Target, Sigma-70-like protein from Dinghuibacter: MKERNTHLLDVADVPEDTLISLMKAGETKAYRYFFWEYADYVNTLAHSLLSNPEDAQVVMQQIMRDVWTKRKTSWLKAPLKPFLYREVYRQCQPFLEGKRRASLLGRLFRP

Starting antibody Fv, numbered sequentially along each chain: VH: EVQLQQSGPELVKPGASVKMSCKASGYTFTSSAMHWVKQKPGQGLEWIGYIYIKYDDIKYNEKFKGKATLTSDKSSSTAYMELSSLTSEDSAVYYCARGKAMAYWGQGTLVTVSA VL: DIVMTQSPATLSVTPGDRVSLSCRASQSISLFLHWYRQKSHESPRLLIKYASSLQSGIPSRFSGSGSGSDFTLSINSVEPEDVGVYYCQNDSEDPETFGSGTKLEIK

Predicted starting complex, target first:
């Protein structure tokens, strides 16, 4: 019983496969629905990794833009939350690497 | 359990306004759209508009602009619709419905406009 | 506005019949089509969303098909509780619009 996902059929208003198909067909209303469902999820994840709300917004906006621009490619795929989690992690890396690099340089070159 | 409880019936005079409510429970009120739908007695369904609560993103059927005003109160999980300048053509049952595909409906509010 | 044309206006059937209800949009609405049933003195109830997705709690005898401008709601074996008016709804463009309905009756 605890391994079954019987409630997932009622969790999302728009089925994920339908949402993806509609975006691939160029339906901007589907992109609005995607934003309503996932923008906060993406932003919250990015903020938890970066601890900087401005950087988190940059990452979220870039991911939302990528979803639309790459909608017709195999990159966009269900299940959407794991896909978006991976994308958040990947797109946060330059910010984390920059912060680590700056911190390392600050330590090495301090008087 | 998702539930939408609408306010009781209204008997009003032409020219008046009425504000009806739709109280939501059993889901996150702010993360969903609330639609409003009109049904005249013995007739079909007519979409009035929606409000997406989180962003106050409101869309109206052009036919109802100036007639209907959609608002919400996040603290009480209640959506409202106000109808102004009432005429006999506004006599109908008014439903609130939640979701992009309107999966959950209130019981309806009967508005009767009578001189 | 997108006009949703439903046929037939009334359908009289015997329990156990397989029936199909038609809905046609005046222009393509892709998969933005939903089906509702309204029983006498009740609120509408969502049956099928996005053309073919069965809503939770709806019996499997209901199914939907179509895309673009031609859509069908099918009932595999009609039961007496299926009496009511069936509406299709466009969700593709504002304003969202409903068909005029198909009344399903038992002979």
């Amino acid at each position: 019983m605890k391994e079954r996902n019987t409630h997932l059929l009622d969790v999302a208003d728009v089925p994920e496969d339908t949402l993806i198909s509609l975006m691939k067909a160029g339906e901007t209303k589907a992109y609005r629905y995607f934003f309503w469902e996932y923008a906060d999820y993406v932003n919250t994840l990015a903020h938890s990794l970066l601890s900087n709300p401005e950087d988190a917004q940059v990452v979220m906006q870039q991911i939302m833009r990528d979803v639309w621009t790459k909608r017709k490619t195999s990159w966009l795929k269900a299940p959407l939350k794991p896909f978006l989690y991976r994308e958040v992690y990947r797109q946060c890396q330059p910010f984390l690497e920059g912060k680590r690099r700056a911190s390392l340089l600050g330590r090495l070159f301090r008087p | 359990e998702v539930q939408l409880q609408q306010s009781g019936p209204e008997l009003v005079k032409p020219g008046a306004s009425v504000k009806m409510s739709c109280k939501a429970s059993g889901y996150t009120f702010t993360s969903s759209a609330m639609h409003w739908v009109k049904q005249k007695p013995g007739q079909g369904l007519e979409w009035i508009g929606y409000i997406y609560i989180k962003y106050d993103d409101i869309k109206y059927n052009e036919k109802f602009k100036g007639k209907a005003t959609l608002t919400s109160d996040k603290s009480s999980s209640t959506a409202y619709m106000e109808l102004s300048s009432l005429t006999s053509e506004d006599s109908a049952v008014y439903y609130c419905a939640r979701g992009k595909a309107m999966a959950y409906w209130g019981q309806g509010t009967l508005v009767t406009v009578s001189a | 506005d997108i006009v949703m044309t439903q046929s037939p206006a009334t359908l009289s059937v015997t329990p156990g019949d397989r029936v199909s209800l038609s809905c046609r949009a005046s222009q393509s609405i892709s998969l933005f089509l939903h089906w509702y049933r309204q029983k006498s003195h009740e609120s509408p109830r969502l049956l099928i969303k996005y053309a073919s997705s069965l809503q939770s709690g709806i019996p499997s005898r209901f199914s939907g098909s179509g895309s673009g401008s031609d859509f069908t709601l099918s009932i595999n074996s009609v039961e007496p509780e299926d009496v009511g008016v069936y509406y299709c709804q466009n969700d593709s463009e504002d304003p969202e619009t409903f068909g005029s309905g198909t009344k399903l009756e038992i002979k």

All structures and outcomes here were computed, and none was confirmed by experiment.

## Trial 1

Taken together, light S30W, F32L and Y50N appeared to disfavor predicted binding. S30 had rested against target E27, F32 against target L22, E27 and K29, and Y50 against target V14 and T18. The variant could not be placed reliably. Losing two aromatic rings may have cost surface contact, but no substitution was isolated.

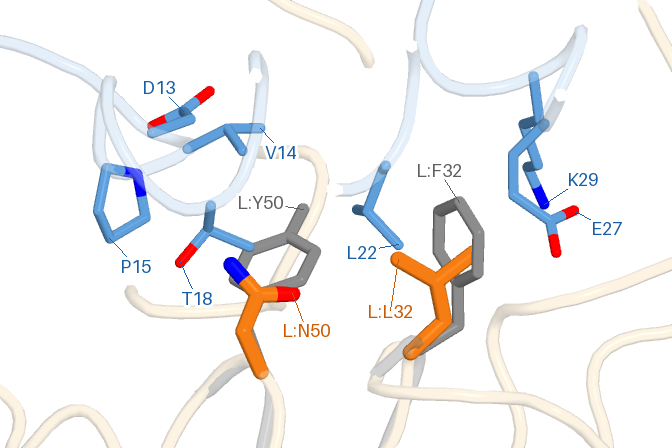
Light Y50N and F32L, overlaid on the earlier pose near target V14, T18, L22, E27 and K29, with old side chains gray, new ones orange and target residues blue. Each close-up shows one of several predicted models, with close polar atoms joined by dashes; some don't hold up in repeat predictions, and the text doesn't count them.

## Trial 2

With heavy K100Y swapped in, the design became a stronger predicted binder. This CDR-H3 lysine had lain against target D13, Y33 and W36 and formed a salt bridge with E37. Tyrosine kept those neighbors, added V14 and hydrogen-bonded to E37. A ring probably suited this partly aromatic site better than a flexible charged chain. The variant became the baseline.

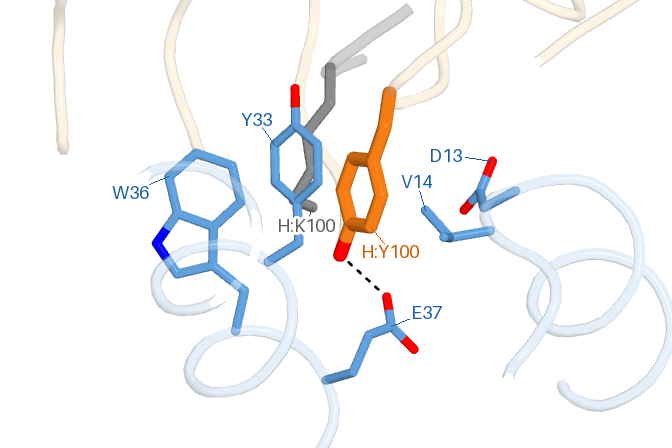
Heavy K100Y with target D13, V14, Y33, W36 and E37.

## Trial 3

Checked in silico, heavy Y52W looked like a large downgrade. The CDR-H2 tyrosine had leaned on target W36 and hydrogen-bonded to its backbone. Tryptophan, bulkier and lacking the hydroxyl, may not have fitted there, though the modelled complex was too uncertain to tell.

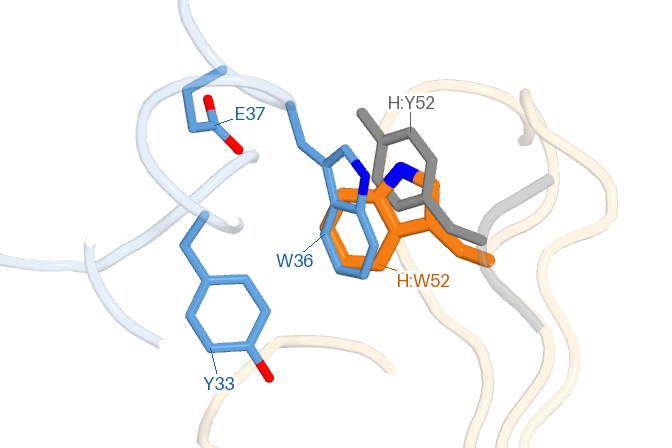
Heavy Y52W with target Y33, W36 and E37.

## Trial 4

As a set, heavy D57Y, Y100H and A103N appeared to favor predicted binding. D57 had only grazed target W36, whereas Y57 lay against both R32 and W36. H100 gave up target V14 and E37, kept D13, Y33 and W36, and gained a backbone hydrogen bond to D13. N103 brushed D13, where alanine had made no lasting contact.

Elsewhere, heavy Y50 and Y52 lost their hydrogen bonds to the target, and heavy Y55 left target F35. The added ring at 57 plausibly compensated, but the credit could not be divided. All three entered the baseline.

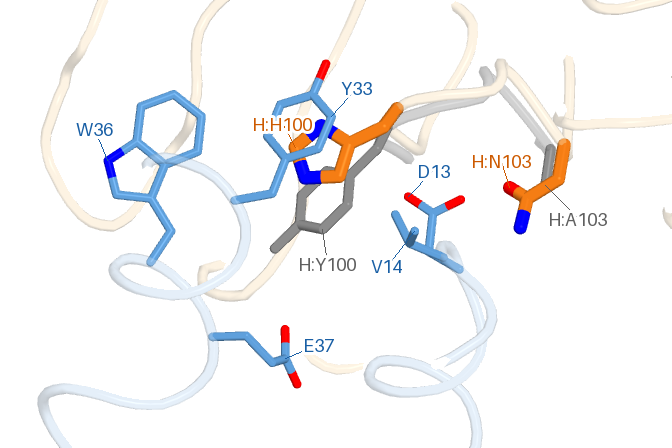
Heavy Y100H and A103N with target D13, V14, Y33, W36 and E37.

## Trial 5

Swapping in heavy Y57E, heavy H100F and light F32Y left a much weaker predicted binder, with no dependable pose. Glutamate removed the ring beside target R32 and W36, phenylalanine removed the polar ring atoms near D13, and tyrosine added a hydroxyl near L22, E27 and K29. Any of these could have been responsible.

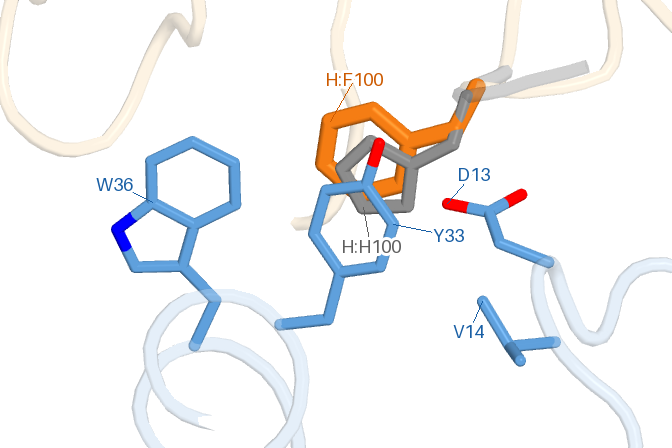
Heavy H100F with target D13, V14, Y33 and W36.

## Trial 6

In silico, light Y50I came out as a large downgrade. The CDR-L2 tyrosine had covered target V14, P15 and T18, and without it the binder's position became uncertain. Isoleucine is also hydrophobic, so the patch probably needed the reach or flat face of the ring.

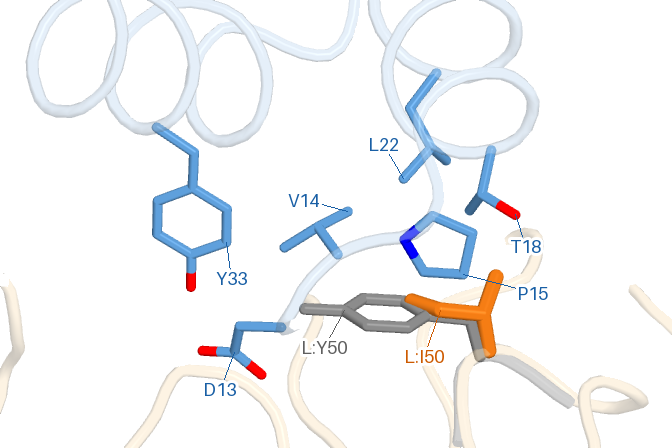
Light Y50I, overlaid on the earlier pose near target V14, P15 and T18.

## Trial 7

Together, heavy Y50M, light S56E and light S92R appeared to favor predicted binding. M50 lost the tyrosine's contact with target W36, and position 56 made no stable contact before or after. In CDR-L3, S92 had just skimmed target K29, while R92 lay along E27 and formed a salt bridge with it. That charge pair was the likeliest source of the gain, although it was not tested alone. All three were carried forward.

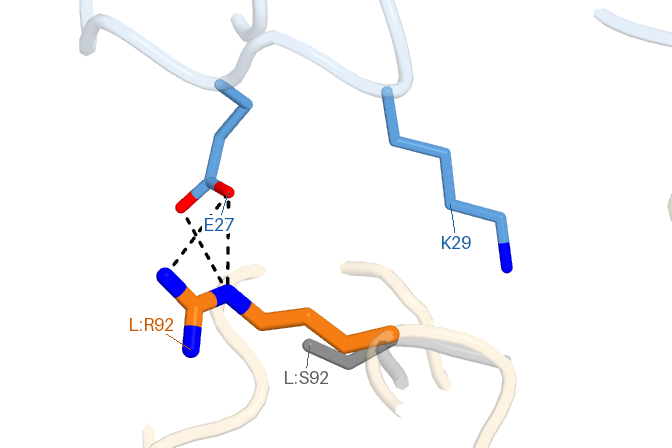
Light S92R with target E27 and K29.

## Trial 8

With heavy Y104F, light Y50S and light E96L swapped in, predicted binding fell sharply and no pose could be trusted. Y104 had made no lasting target contact, and E96 had only brushed target K29. Serine removed the ring over target V14, P15 and T18, which echoed trial 6, though the other substitutions may have contributed.

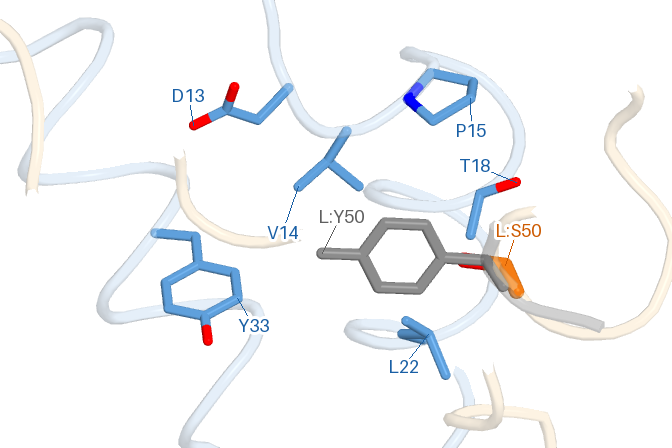
Light Y50S, overlaid on the earlier pose near target V14, P15 and T18.

## Trial 9

Checked in silico, heavy Y52F, heavy Y57G and light K49L looked like a large downgrade. F52 still met target W36, but G57 lost both R32 and W36. In the framework, L49 kept target P15 but lacked the lysine's hydrogen bond to the D13 backbone. Light R92 also lay less closely against target E27. These losses may have added up.

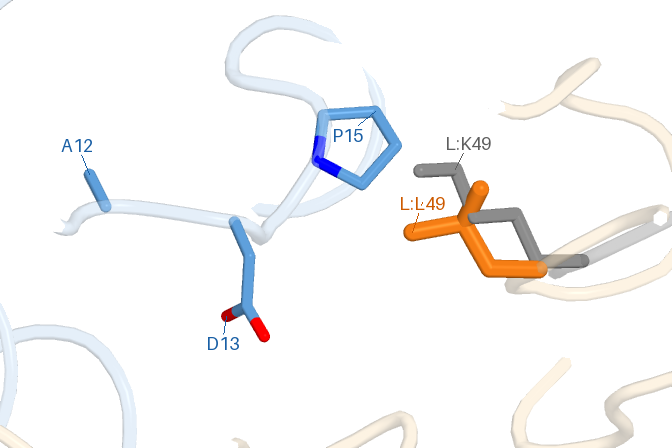
Light K49L with target A12, D13 and P15.

## Trial 10

In combination, heavy Y55G, heavy G99A and light S30L appeared to strongly disfavor predicted binding. Y55 had rested on target W36, while G99 had grazed D13 and S30 had grazed L22 and E27. The variant had no reliable placement, so the lost ring and crowding at the two small residues both remained possible causes.

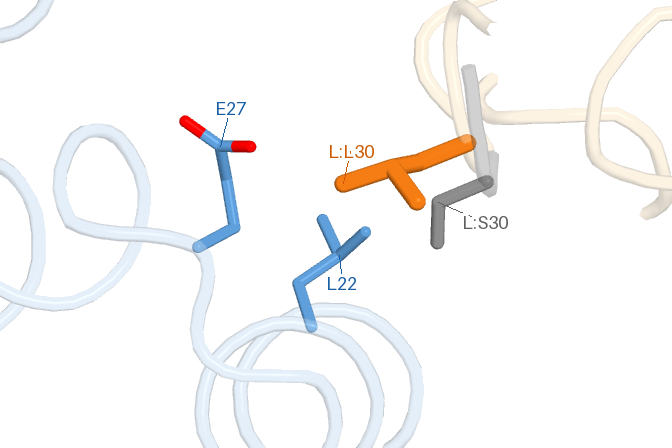
Light S30L with target L22 and E27.

## Trial 11

Swapping in heavy Y52L, heavy G99P and light S53T gave a much weaker predicted binder whose pose was unresolved. Leucine removed a ring from target W36, and proline may have distorted CDR-H3 beside D13. S53 had made only glancing contact with target P15 and T18. The effects could not be separated.

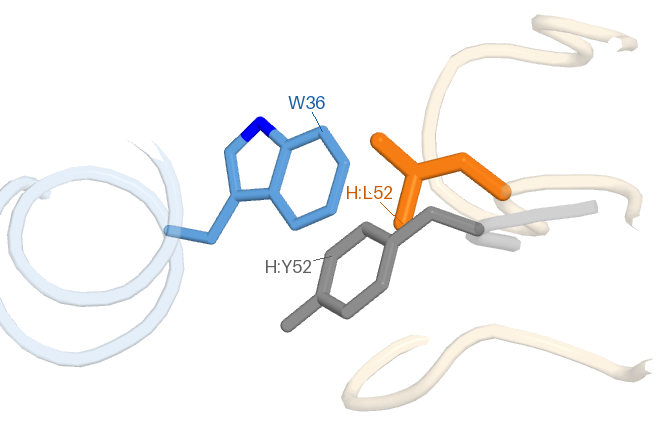
Heavy Y52L, overlaid on the earlier pose beside target W36.

## Trial 12

In silico, light D91A looked like an upgrade. The CDR-L3 aspartate had formed a salt bridge and a backbone hydrogen bond with target K29, and alanine kept only the latter. The contacts did not explain the gain. Possibly, stripping water from the carboxylate had cost more than the salt bridge returned. A91 joined the baseline.

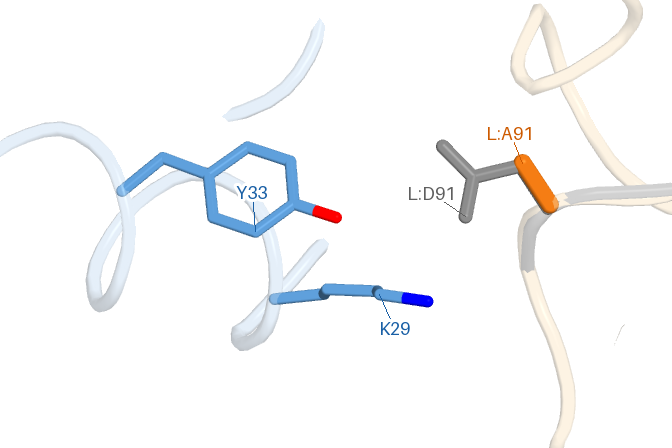
Light D91A with target K29 and Y33.

## Trial 13

Taken on its own, heavy H100Y appeared to be neutral for predicted binding. Tyrosine kept the histidine's contacts with target D13, Y33 and W36, added V14 and hydrogen-bonded to E37. Heavy M50 also reached target W36, and heavy Y57 hydrogen-bonded to R32. The extra contacts brought no clear benefit, suggesting that either ring served the site. H100 stayed.

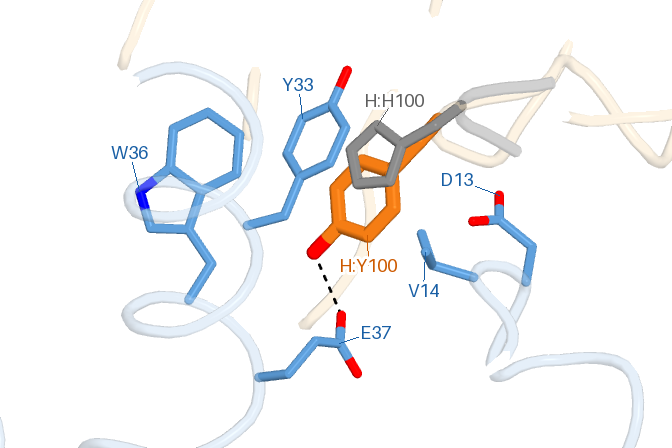
Heavy H100Y with target D13, V14, Y33, W36 and E37.

## Trial 14

With light S30T swapped in, the design was predicted to bind much like the baseline. The CDR-L1 serine had skimmed target L22 and E27, whereas threonine sat against E27 and hydrogen-bonded to it. Heavy H100 meanwhile loosened its contact with target D13, perhaps offsetting that bond. S30 stayed.

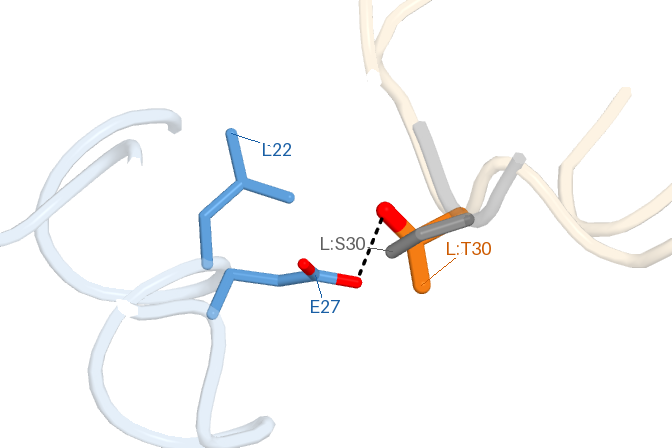
Light S30T with target L22 and E27.

## Trial 15

Checked in silico, heavy K54N, heavy N103A and light R92S looked like a large downgrade. At 54, a salt bridge with target D40 became a hydrogen bond, and A103 lost faint contacts with V11 and D13. S92 gave up the E27 salt bridge and made a backbone hydrogen bond to target K29, while light F32 gained contact with Y33. Losing both charge pairs probably outweighed the new contacts.

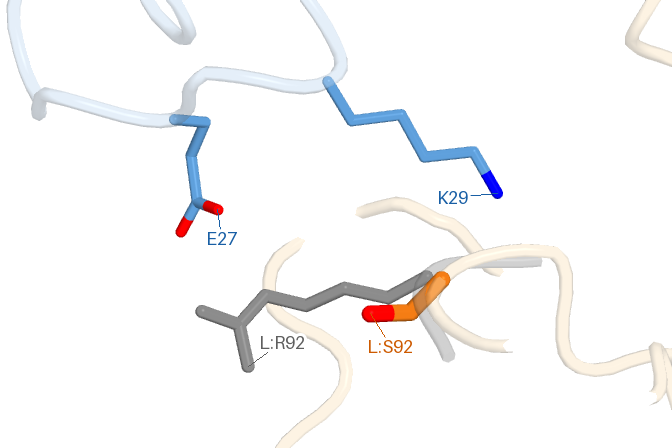
Light R92S with target E27 and K29.

## Trial 16

Taken together, heavy S32P, heavy H100Y and light F32Y appeared to strongly disfavor predicted binding. Heavy position 32 made no steady target contact in either form, and Y100 added V14 and E37 as before. Light Y32 kept target L22, E27 and K29 and hydrogen-bonded to the A30 backbone. Heavy M50 and Y52 gained contacts with target W36, while light R92 lay less closely against E27.

These mostly added contacts did not explain the drop. Since H100Y alone had been neutral, suspicion fell on the CDR-H1 proline or on light F32Y, also present in trial 5.

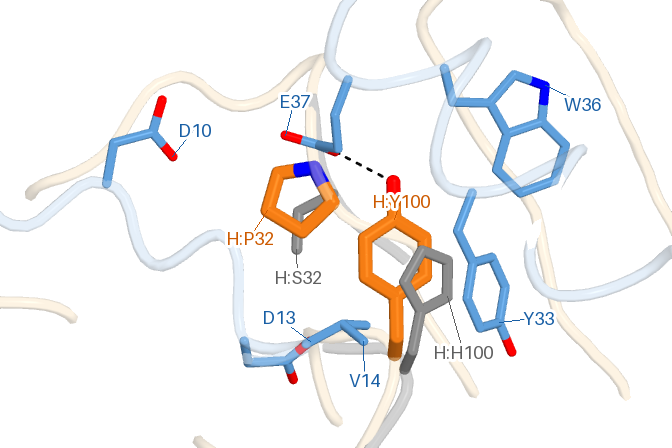
Heavy H100Y and S32P with target D10, D13, V14, Y33, W36 and E37.

## Final design

The best design came from trial 12 and carried heavy Y50M, D57Y, K100H and A103N with light S56E, D91A and S92R. It was predicted to bind far better than the start, with a confidently modelled interface.

Final sequence: VH: EVQLQQSGPELVKPGASVKMSCKASGYTFTSSAMHWVKQKPGQGLEWIGMIYIKYDYIKYNEKFKGKATLTSDKSSSTAYMELSSLTSEDSAVYYCARGHAMNYWGQGTLVTVSA VL: DIVMTQSPATLSVTPGDRVSLSCRASQSISLFLHWYRQKSHESPRLLIKYASSLQEGIPSRFSGSGSGSDFTLSINSVEPEDVGVYYCQNAREDPETFGSGTKLEIK

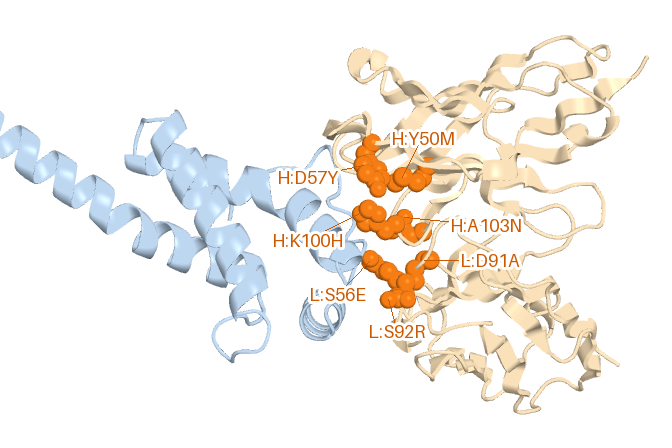
The final complex, with the target pale blue, the binder pale orange and side chains that differ from the start as orange spheres.

## What the predictions favored

The predictions favored aromatic side chains around target W36: tyrosines at heavy 52, 55 and 57, and histidine or tyrosine at heavy 100, which also met D13 and Y33. Light Y50 covered target V14, P15 and T18, while light L31 and F32 covered L22. Positive side chains at heavy 54 and light 92 paired with target D40 and E27. Backbone hydrogen bonds held target L9, V11, D13 and K29. Beside K29, alanine was preferred to aspartate at light 91, with light E96 supplying a salt bridge.

The clearest substitutions to avoid were tryptophan at heavy 52 and isoleucine at light 50. Removing other interface rings or both positive charges, introducing loop prolines, and light F32Y also fared poorly, but only in combinations. Extra hydrogen bonds or salt bridges did not reliably improve predicted binding.